# Substitutions in a minibinder against the ATP synthase gamma chain

The surface that the binder covers is a stretch of helix, with a few neighbouring loop residues, on the ATP synthase gamma chain from Eubacteriales. It mixes hydrophobic side chains with polar and charged ones.

Target sequence: MATANLKDIKRRIKSVESTMQITKAMELVASSKLRRAKEKAERAEPFFNMLYQMMCQIVAESGDFQSTFLQHHTGGAVLLIAIAGDRGLAGGFNSNVFKQVQIRMEELQTAGREPVVIAIGRKAVEYFQRRNVRILAEFENIGEDITVYKALDIAERIVTLYEKGDIQAVELIYTNYVSPLVQEAHHMHVMPVEHLEYAPGGYHALTTYEPSPEAVFDALIPKYLAGMLYCAVIESFAAEQAARRLAMENATDNATEMITDLSLVYNRARQSAITQEITEIVSGANAQS

Starting sequence of the 94-residue minibinder: DEDEIFSALDAFIDLYFDADELAQKIDDDDDDDDDDDDKRDELRKLIKMLIPALKKAIRLLGKYLDEDDDDDDELEEIYKILKKMLKKLKERME

Co-folded model of the target and the binder:
Amino acid sequence: MATANLKDIKRRIKSVESTMQITKAMELVASSKLRRAKEKAERAEPFFNMLYQMMCQIVAESGDFQSTFLQHHTGGAVLLIAIAGDRGLAGGFNSNVFKQVQIRMEELQTAGREPVVIAIGRKAVEYFQRRNVRILAEFENIGEDITVYKALDIAERIVTLYEKGDIQAVELIYTNYVSPLVQEAHHMHVMPVEHLEYAPGGYHALTTYEPSPEAVFDALIPKYLAGMLYCAVIESFAAEQAARRLAMENATDNATEMITDLSLVYNRARQSAITQEITEIVSGANAQS
Amino acid sequence: DEDEIFSALDAFIDLYFDADELAQKIDDDDDDDDDDDDKRDELRKLIKMLIPALKKAIRLLGKYLDEDDDDDDELEEIYKILKKMLKKLKERME
Repeated sequence: MATANLKDIKRRIKSVESTMQITKAMELVASSKLRRAKEKAERAEPFFNMLYQMMCQIVAESGDFQSTFLQHHTGGAVLLIAIAGDRGLAGGFNSNVFKQVQIRMEELQTAGREPVVIAIGRKAVEYFQRRNVRILAEFENIGEDITVYKALDIAERIVTLYEKGDIQAVELIYTNYVSPLVQEAHHMHVMPVEHLEYAPGGYHALTTYEPSPEAVFDALIPKYLAGMLYCAVIESFAAEQAARRLAMENATDNATEMITDLSLVYNRARQSAITQEITEIVSGANAQS
Repeated sequence: DEDEIFSALDAFIDLYFDADELAQKIDDDDDDDDDDDDKRDELRKLIKMLIPALKKAIRLLGKYLDEDDDDDDELEEIYKILKKMLKKLKERME
């Protein structure tokens, strides 16, 4: 019978209790960050919807205009913008992004197209640094604090590379926040811009475009790309926080169950030690004082 | 203010993540004493930064709980945990 187990069992209970309380704090912070991210996205959405509608309107009203941002390309380098988190302990959030990245990189390799990456999030940076791929830029700790201006700075750099022909397509791998319980990694084609849907009705004949519809459309592209990037980063951050809240809730539940089991083991061992102590007192009184 | 409390908790949790990651790297490394000594010095610096972050979170939680009723049982539990952690960190730094 192992009488020394009481000290070890009690230490385990205290360790598990400390871990449980940290996971509870992480759950609460993740919930707060999720709420703030959703509010931030809601405030930005009307402006980016307006930009999208302006681009649709220009295409619908201008007839035969041409833009390099609308033209199909079958070769050349493809920019993958991969958005992951900065920390672990978010369930499958990061690994699900990297599964989509791996699938897309294999498709590009088979098609003879070079993948080039922008890594957003420390986990994405670490992922790509261990791989043989050209990394154009790395961004860490921007998910919570990204501004429209930061997104525009990144977008303008991308547009410059696209106009020079250094990249022929832009694609985004991010996580869609579907619900508090469901977050799904998603692959989106961003440039060339396709399928601009015009929503007829509710607006009037439009102004002339100076110097041309093509020039106005092309001037909107960096802002459009910035909006897509900004929203994708915020939505991925919200999804990360939702996934972390769930992971921490599960860890707290598992810790609670472990404490219950260890407490039962502790109580049984304590009763056995008391019984043995009584027996030793009786034996010790006979042998010595 | 509730937003200040969560910001302070977040800052503490970020430092906790940094310290935990560095501690795991120390445990996983081979026998290279120079690298381990530098990492242990960096870990001590991170732990020292935990103390002010923890004090700020405790102060803000304490004010909030004094001004509010018992409906915030989860925050009160976190407050007690943070105070225990601060006591342990101060003892280890002495």

All structures and binding outcomes described here are computed, not measured. Each round makes substitutions in the parent sequence, the best binder so far, and compares the variant with it. The starting design has no reliably predicted position on the target.

## Round 1: Asp10 to Thr, Phe17 to Leu, Glu74 to Ala

With these three substitutions, predicted affinity falls. They remove acidic groups from binder helices 1 and 3 and an aromatic ring from helix 1. Neither sequence docks convincingly, so contacts cannot explain the decline.

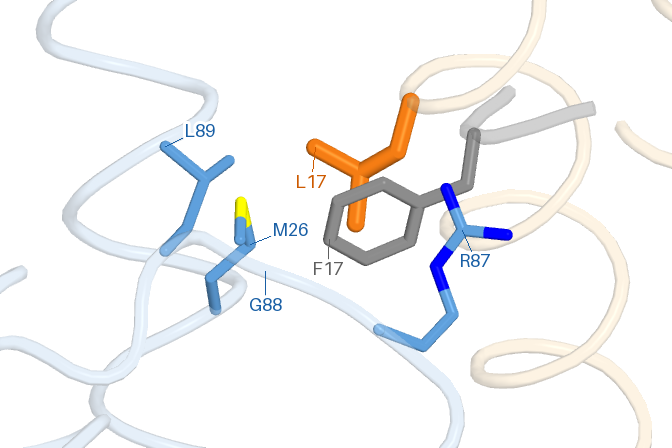
Phe17 to Leu beside target Met26, Arg87 and Leu89, with the old side chain gray, the new one orange and target residues blue. The close-ups each come from a single predicted structure, whose polar contacts are dashed; the description keeps to bonds found in a majority of the models.

## Round 2: Ile81 to Leu

Set against the parent sequence, Ile81 to Leu is equivalent in predicted binding. This exchange of isomers in helix 3 leaves the binder's placement uncertain.

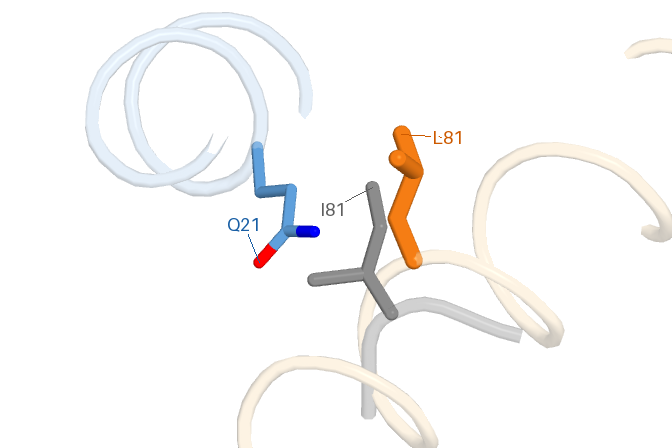
Ile81 to Leu near target Gln21.

## Round 3: Asp10 to Glu, Asp18 to Glu, Glu21 to Ile

The variant with these helix 1 substitutions seems, in the model, to bind less strongly than the parent sequence. Two acidic side chains lengthen and another becomes hydrophobic, but there is no dependable interface from which to read a cause.

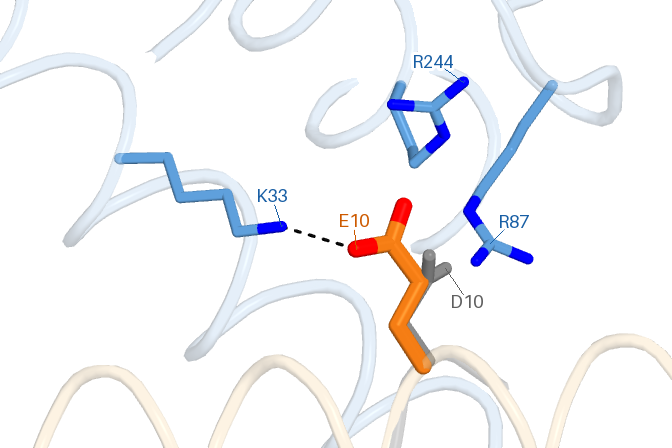
Asp10 to Glu near target Lys33, Arg87 and Arg244, with the old binder laid onto the new pose.

## Round 4: Phe6 to Tyr, Glu21 to Ala, Ile78 to Thr

For this triple variant, predicted binding probably persists unchanged. With the binder still unsettled, the result says little about what these positions in helices 1 and 3 tolerate at an interface.

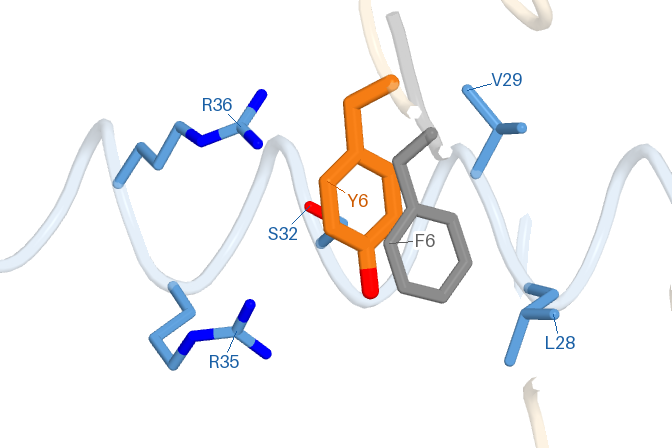
Phe6 to Tyr near target Leu28, Val29, Ser32, Arg35 and Arg36.

## Round 5: Glu74 to Asn

The computed effect of Glu74 to Asn on binding is highly favorable. The binder now takes a defined position, with Asn74 of helix 3 resting against target Leu28 and hydrogen bonding to target Ser31. A short, neutral amide plausibly suits this spot, since it can pair with a hydroxyl without placing a charge beside a leucine. The alanine of round 1 could offer no such bond. This variant becomes the parent sequence.

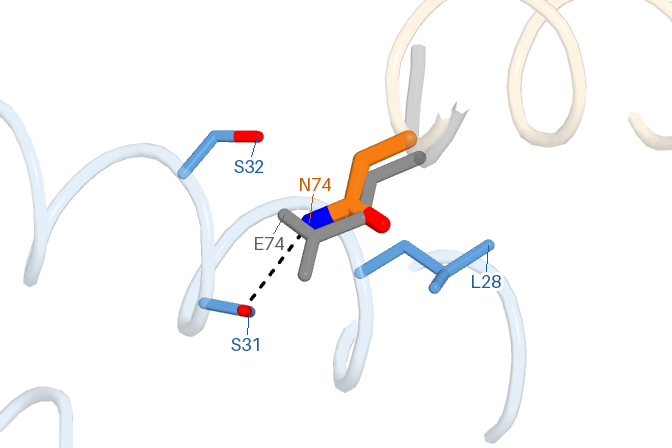
Glu74 to Asn beside target Leu28, Ser31 and Ser32, with the old binder laid onto the new pose.

## Round 6: Tyr16 to Trp, Leu75 to Phe, Glu77 to Gln

With these substitutions, predicted affinity rises. In helix 1, Tyr16 touched target Ile22, whereas the broader Trp16 also covers Ser18 and Thr19. In helix 3, position 75 still only grazes target Ser32, and Gln77 keeps the glutamate's contact with target Leu28 without its charge. Wider coverage and a neutral neighbour for the leucine may both help, but their effects are not separated. All three are carried forward.

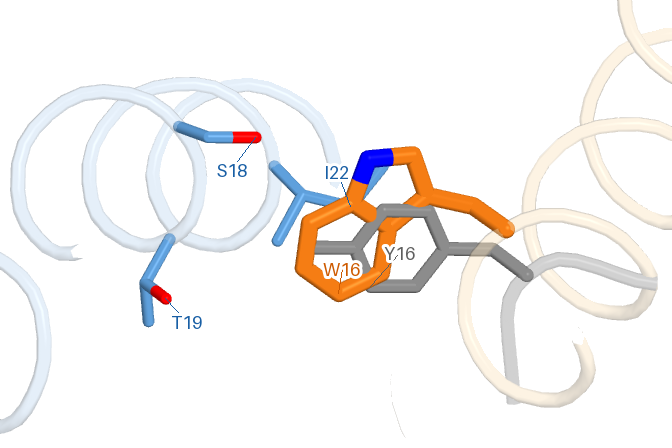
Tyr16 to Trp beside target Ser18, Thr19 and Ile22.

## Round 7: Phe6 to Ile, Ile81 to Leu, Glu94 to Gln

Compared with the parent sequence, this combination is weaker in predicted binding. Phe6 lay across target Val29, Ser32, Lys33 and Arg36, while Ile6 meets Leu28 and Ser32. The binder shifts, and its Glu2 loses salt bridges to target Arg35 and Arg36. Leu81 keeps target Gln21 and Lys24 but gives up Ala25, and terminal position 94 has no lasting contact either way.

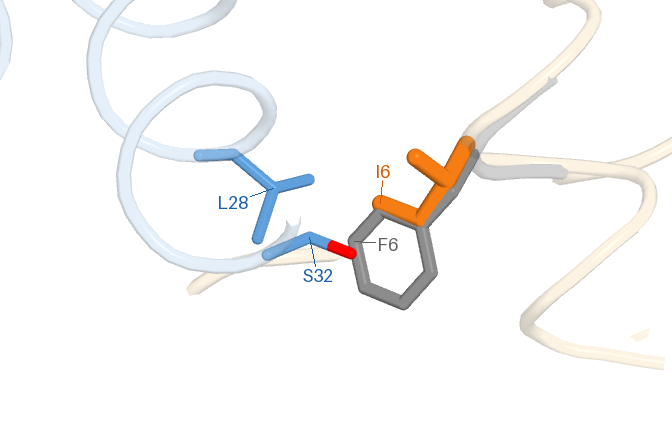
Phe6 to Ile near target Leu28 and Ser32, with the old binder laid onto the new pose.

## Round 8: Phe6 to Ile, Asp20 to Asn, Met49 to Gln

This variant appears to bind far less strongly than the parent sequence in the prediction. Binder positions 20 and 49 stay clear of the target before and after. Ile6 again settles on target Leu28 and Ser32, and the same shift and broken salt bridges follow, which casts suspicion on the shared substitution.

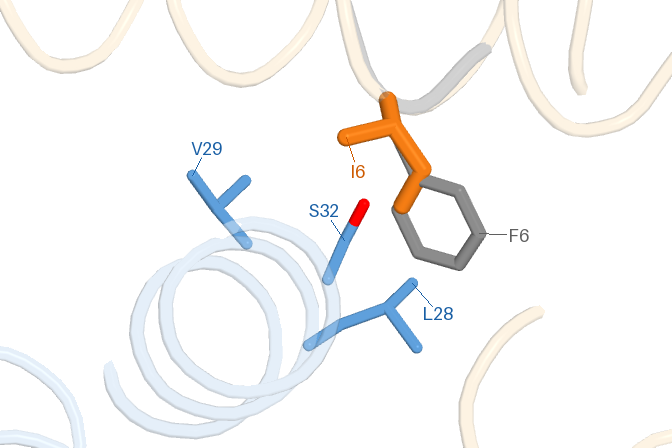
Phe6 to Ile near target Leu28, Val29 and Ser32, with the old binder laid onto the new pose.

## Round 9: Phe6 to Ile

For Phe6 to Ile alone, modelled binding probably deteriorates sharply. This substitution suffices to shift the binder and cost Glu2 its salt bridges. New contacts with target Val29, from binder Asp10 and Ile13, do not compensate. The flat ring likely spans the valine and the hydrocarbon stems of target Lys33 and Arg36 in a way that a smaller, branched side chain cannot.

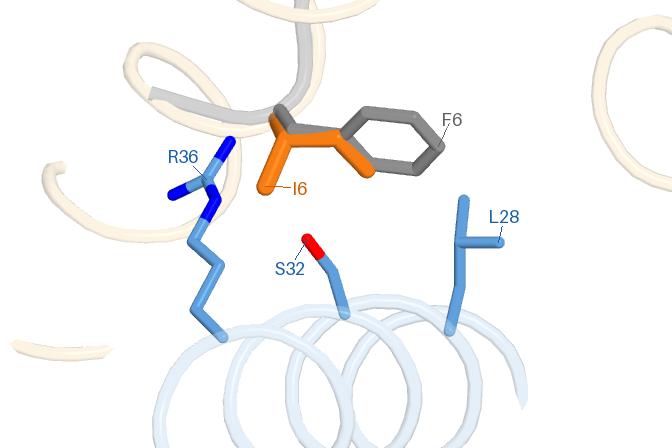
Phe6 to Ile near target Leu28, Ser32 and Arg36, with the old binder laid onto the new pose.

## Round 10: Phe6 to His, Gln77 to Lys, Ile81 to Asn, Lys84 to Ala

Together, these four substitutions are predicted to be highly unfavorable for binding. His6, smaller and more polar than phenylalanine, touches only target Leu28, and the familiar shift recurs. Lys77 leaves that leucine. Asn81 gains a hydrogen bond involving the backbone with target Gln21 but loses Lys24 and Ala25, while position 84 still just brushes Gln21. The blame cannot be apportioned.

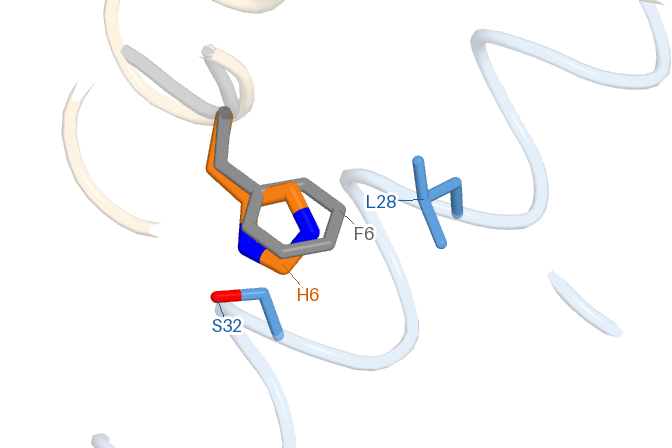
Phe6 to His near target Leu28 and Ser32, with the old binder laid onto the new pose.

## Round 11: Ile26 to Thr, Pro52 to Ala, Ile78 to Leu, Lys88 to Gln

With this set, computed affinity increases. In helix 3, Leu78 adds target Ala25 to the Leu28 and Val29 that isoleucine covered, and Gln88 trades a salt bridge with target Glu17 for a hydrogen bond to Gln21. Binder Asp72 loses its salt bridge to target Arg35, and Ile81 withdraws from target Gln21 and Ala25.

Fuller hydrophobic packing at position 78 may outweigh these losses. Positions 26 and 52 have no stable target contact, although replacing a proline could steady helix 2. No substitution is isolated, and all four enter the parent sequence.

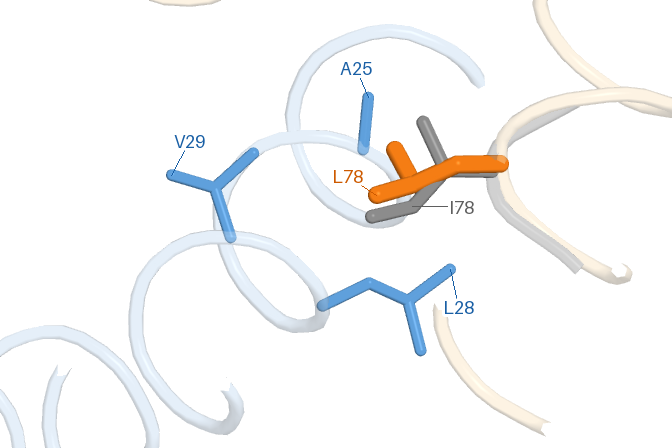
Ile78 to Leu beside target Ala25, Leu28 and Val29.

## Round 12: Asp28 to Ala

Asp28 to Ala and the parent sequence are equivalent in predicted affinity. Neither side chain at this helix 1 position engages the target, consistent with the charge being dispensable. The aspartate stays.

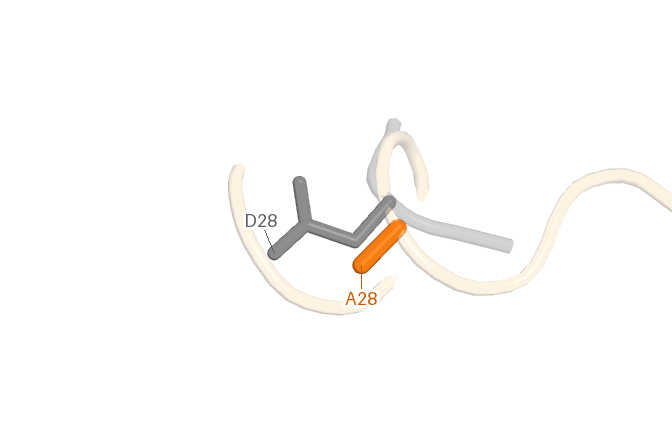
Asp28 to Ala, with no target residue close enough to be drawn.

## Round 13: Leu78 to Phe

The Leu78 to Phe variant seems to bind much less strongly in the model. The ring keeps target Ala25 and Leu28 but loses Val29. The binder moves, taking its Phe6 off target Val29 and its Glu2 off target Arg36, despite new contacts elsewhere. A site that accepts isoleucine and leucine is probably too tight for a rigid ring.

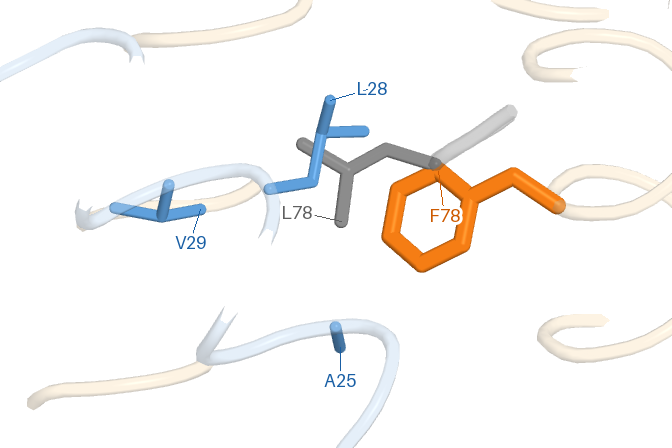
Leu78 to Phe beside target Ala25, Leu28 and Val29.

## Round 14: Ile81 to Phe

For Ile81 to Phe, predicted binding probably worsens greatly. Isoleucine leaned on target Lys24, whereas the ring meets Gln21 and Ile22. Farther along the interface, binder Glu2 loses target Arg36 and binder Phe6 loses target Lys33. The added bulk may disturb how both binder helices sit.

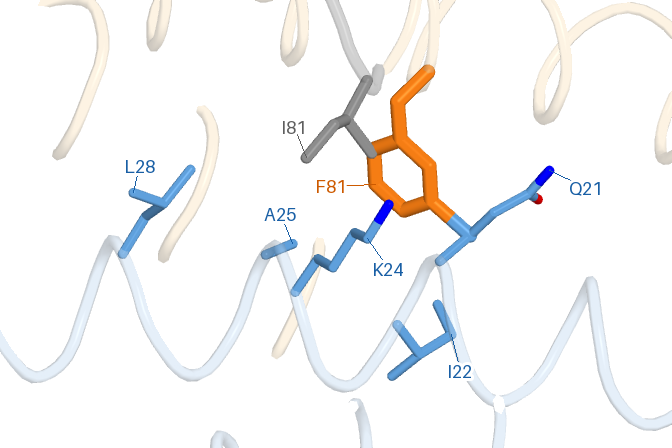
Ile81 to Phe among target Gln21, Ile22, Lys24, Ala25 and Leu28.

## Round 15: Phe12 to Gln

The predicted effect of Phe12 to Gln on binding is strongly unfavorable. Phe12 in helix 1 packed against target Ile22, which glutamine scarcely reaches, and binder Trp16 loses target Ser18. An amide is presumably poor cover for an isoleucine, and a restored salt bridge from binder Asp72 to target Arg35 does not make up the difference.

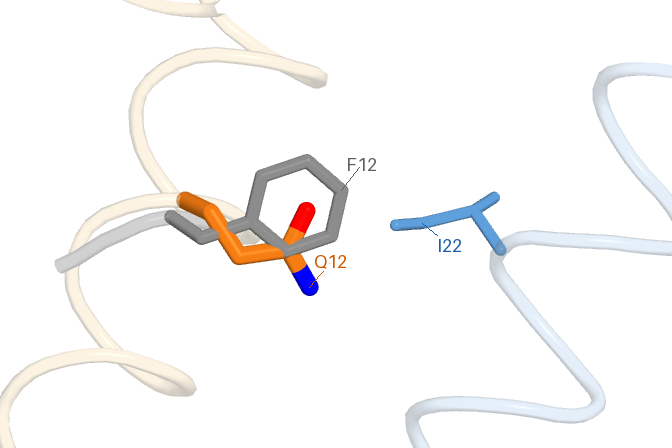
Phe12 to Gln beside target Ile22.

## Round 16: Phe6 to Ile, Asp31 to Glu, Glu76 to Ile

With these substitutions, modelled affinity drops. Ile6 retains only target Lys33 from the ring's contacts, and binder Glu2 again loses its salt bridge to target Arg36. Binder Trp16 and Asn74 also let go of target Ser18 and Ser32, respectively. Positions 31 and 76 remain off the interface, so round 9 makes position 6 the likeliest cause.

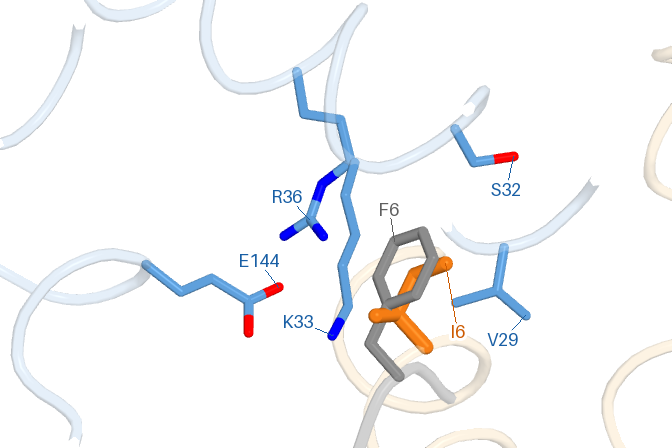
Phe6 to Ile near target Val29, Ser32, Lys33, Arg36 and Glu144.

## Round 17: Leu22 to Val, Met49 to Gln, Ile81 to Leu

Against the parent sequence, this trio is equivalent in predicted binding. Leu81 adds target Gln21 and Ala25 to Lys24, while binder positions 22 and 49 make no lasting contact. The extra packing brings no net gain, and none of the three is kept.

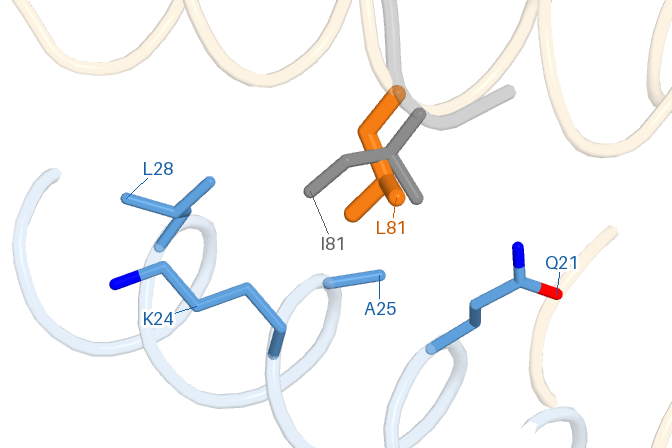
Ile81 to Leu among target Gln21, Lys24, Ala25 and Leu28.

## The final design and what the target favors

The best design is that of round 11, which includes the substitutions of rounds 5 and 6. It has a confidently modelled interface and is predicted to bind far better than the start.

Final sequence: DEDEIFSALDAFIDLWFDADELAQKTDDDDDDDDDDDDKRDELRKLIKMLIAALKKAIRLLGKYLDEDDDDDDNFEQLYKILKKMLKQLKERME

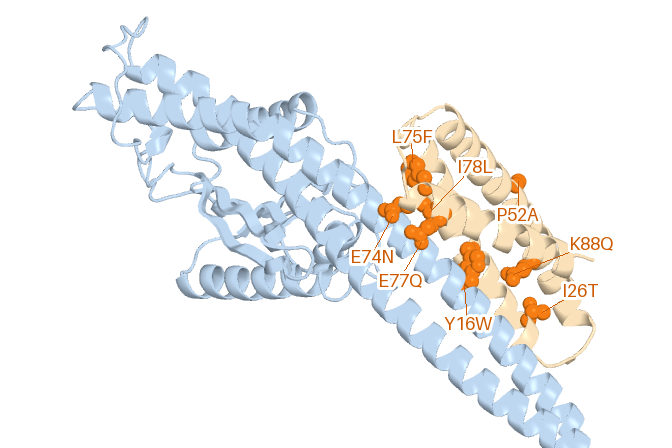
The whole final complex, with the target pale blue, the binder pale orange and side chains that differ from the start as orange spheres.

The predictions favor two binder helices enclosing the hydrophobic side chains of the target helix. In helix 1, they favor phenylalanine at position 6, over target Val29, Lys33 and Arg36, and at position 12, over target Ile22. Trp16 extends this cover, though it was introduced alongside other changes. Binder Leu9, Ile13 and Phe17 complete the face against target Val29, Met26 and Leu89.

Acidic side chains meet the target's basic ones: binder Glu2 pairs with Arg35 and Arg36, Asp3 with Arg36, Asp10 with Lys33 and Arg87, and Asp14 with Arg87. None was tested alone, and Asp10 also lies near the like charge of target Glu144.

In helix 3, the clearest preference is for asparagine at position 74, hydrogen bonding to target Ser31 and Ser32. Medium-sized aliphatic side chains suit positions 78 and 81. Binder Gln77 rests on target Leu28, and Met85 and Gln88 meet target Gln21. The predictions argue against a smaller side chain at position 6, a polar one at 12, glutamate at 74, and phenylalanine at 78 or 81.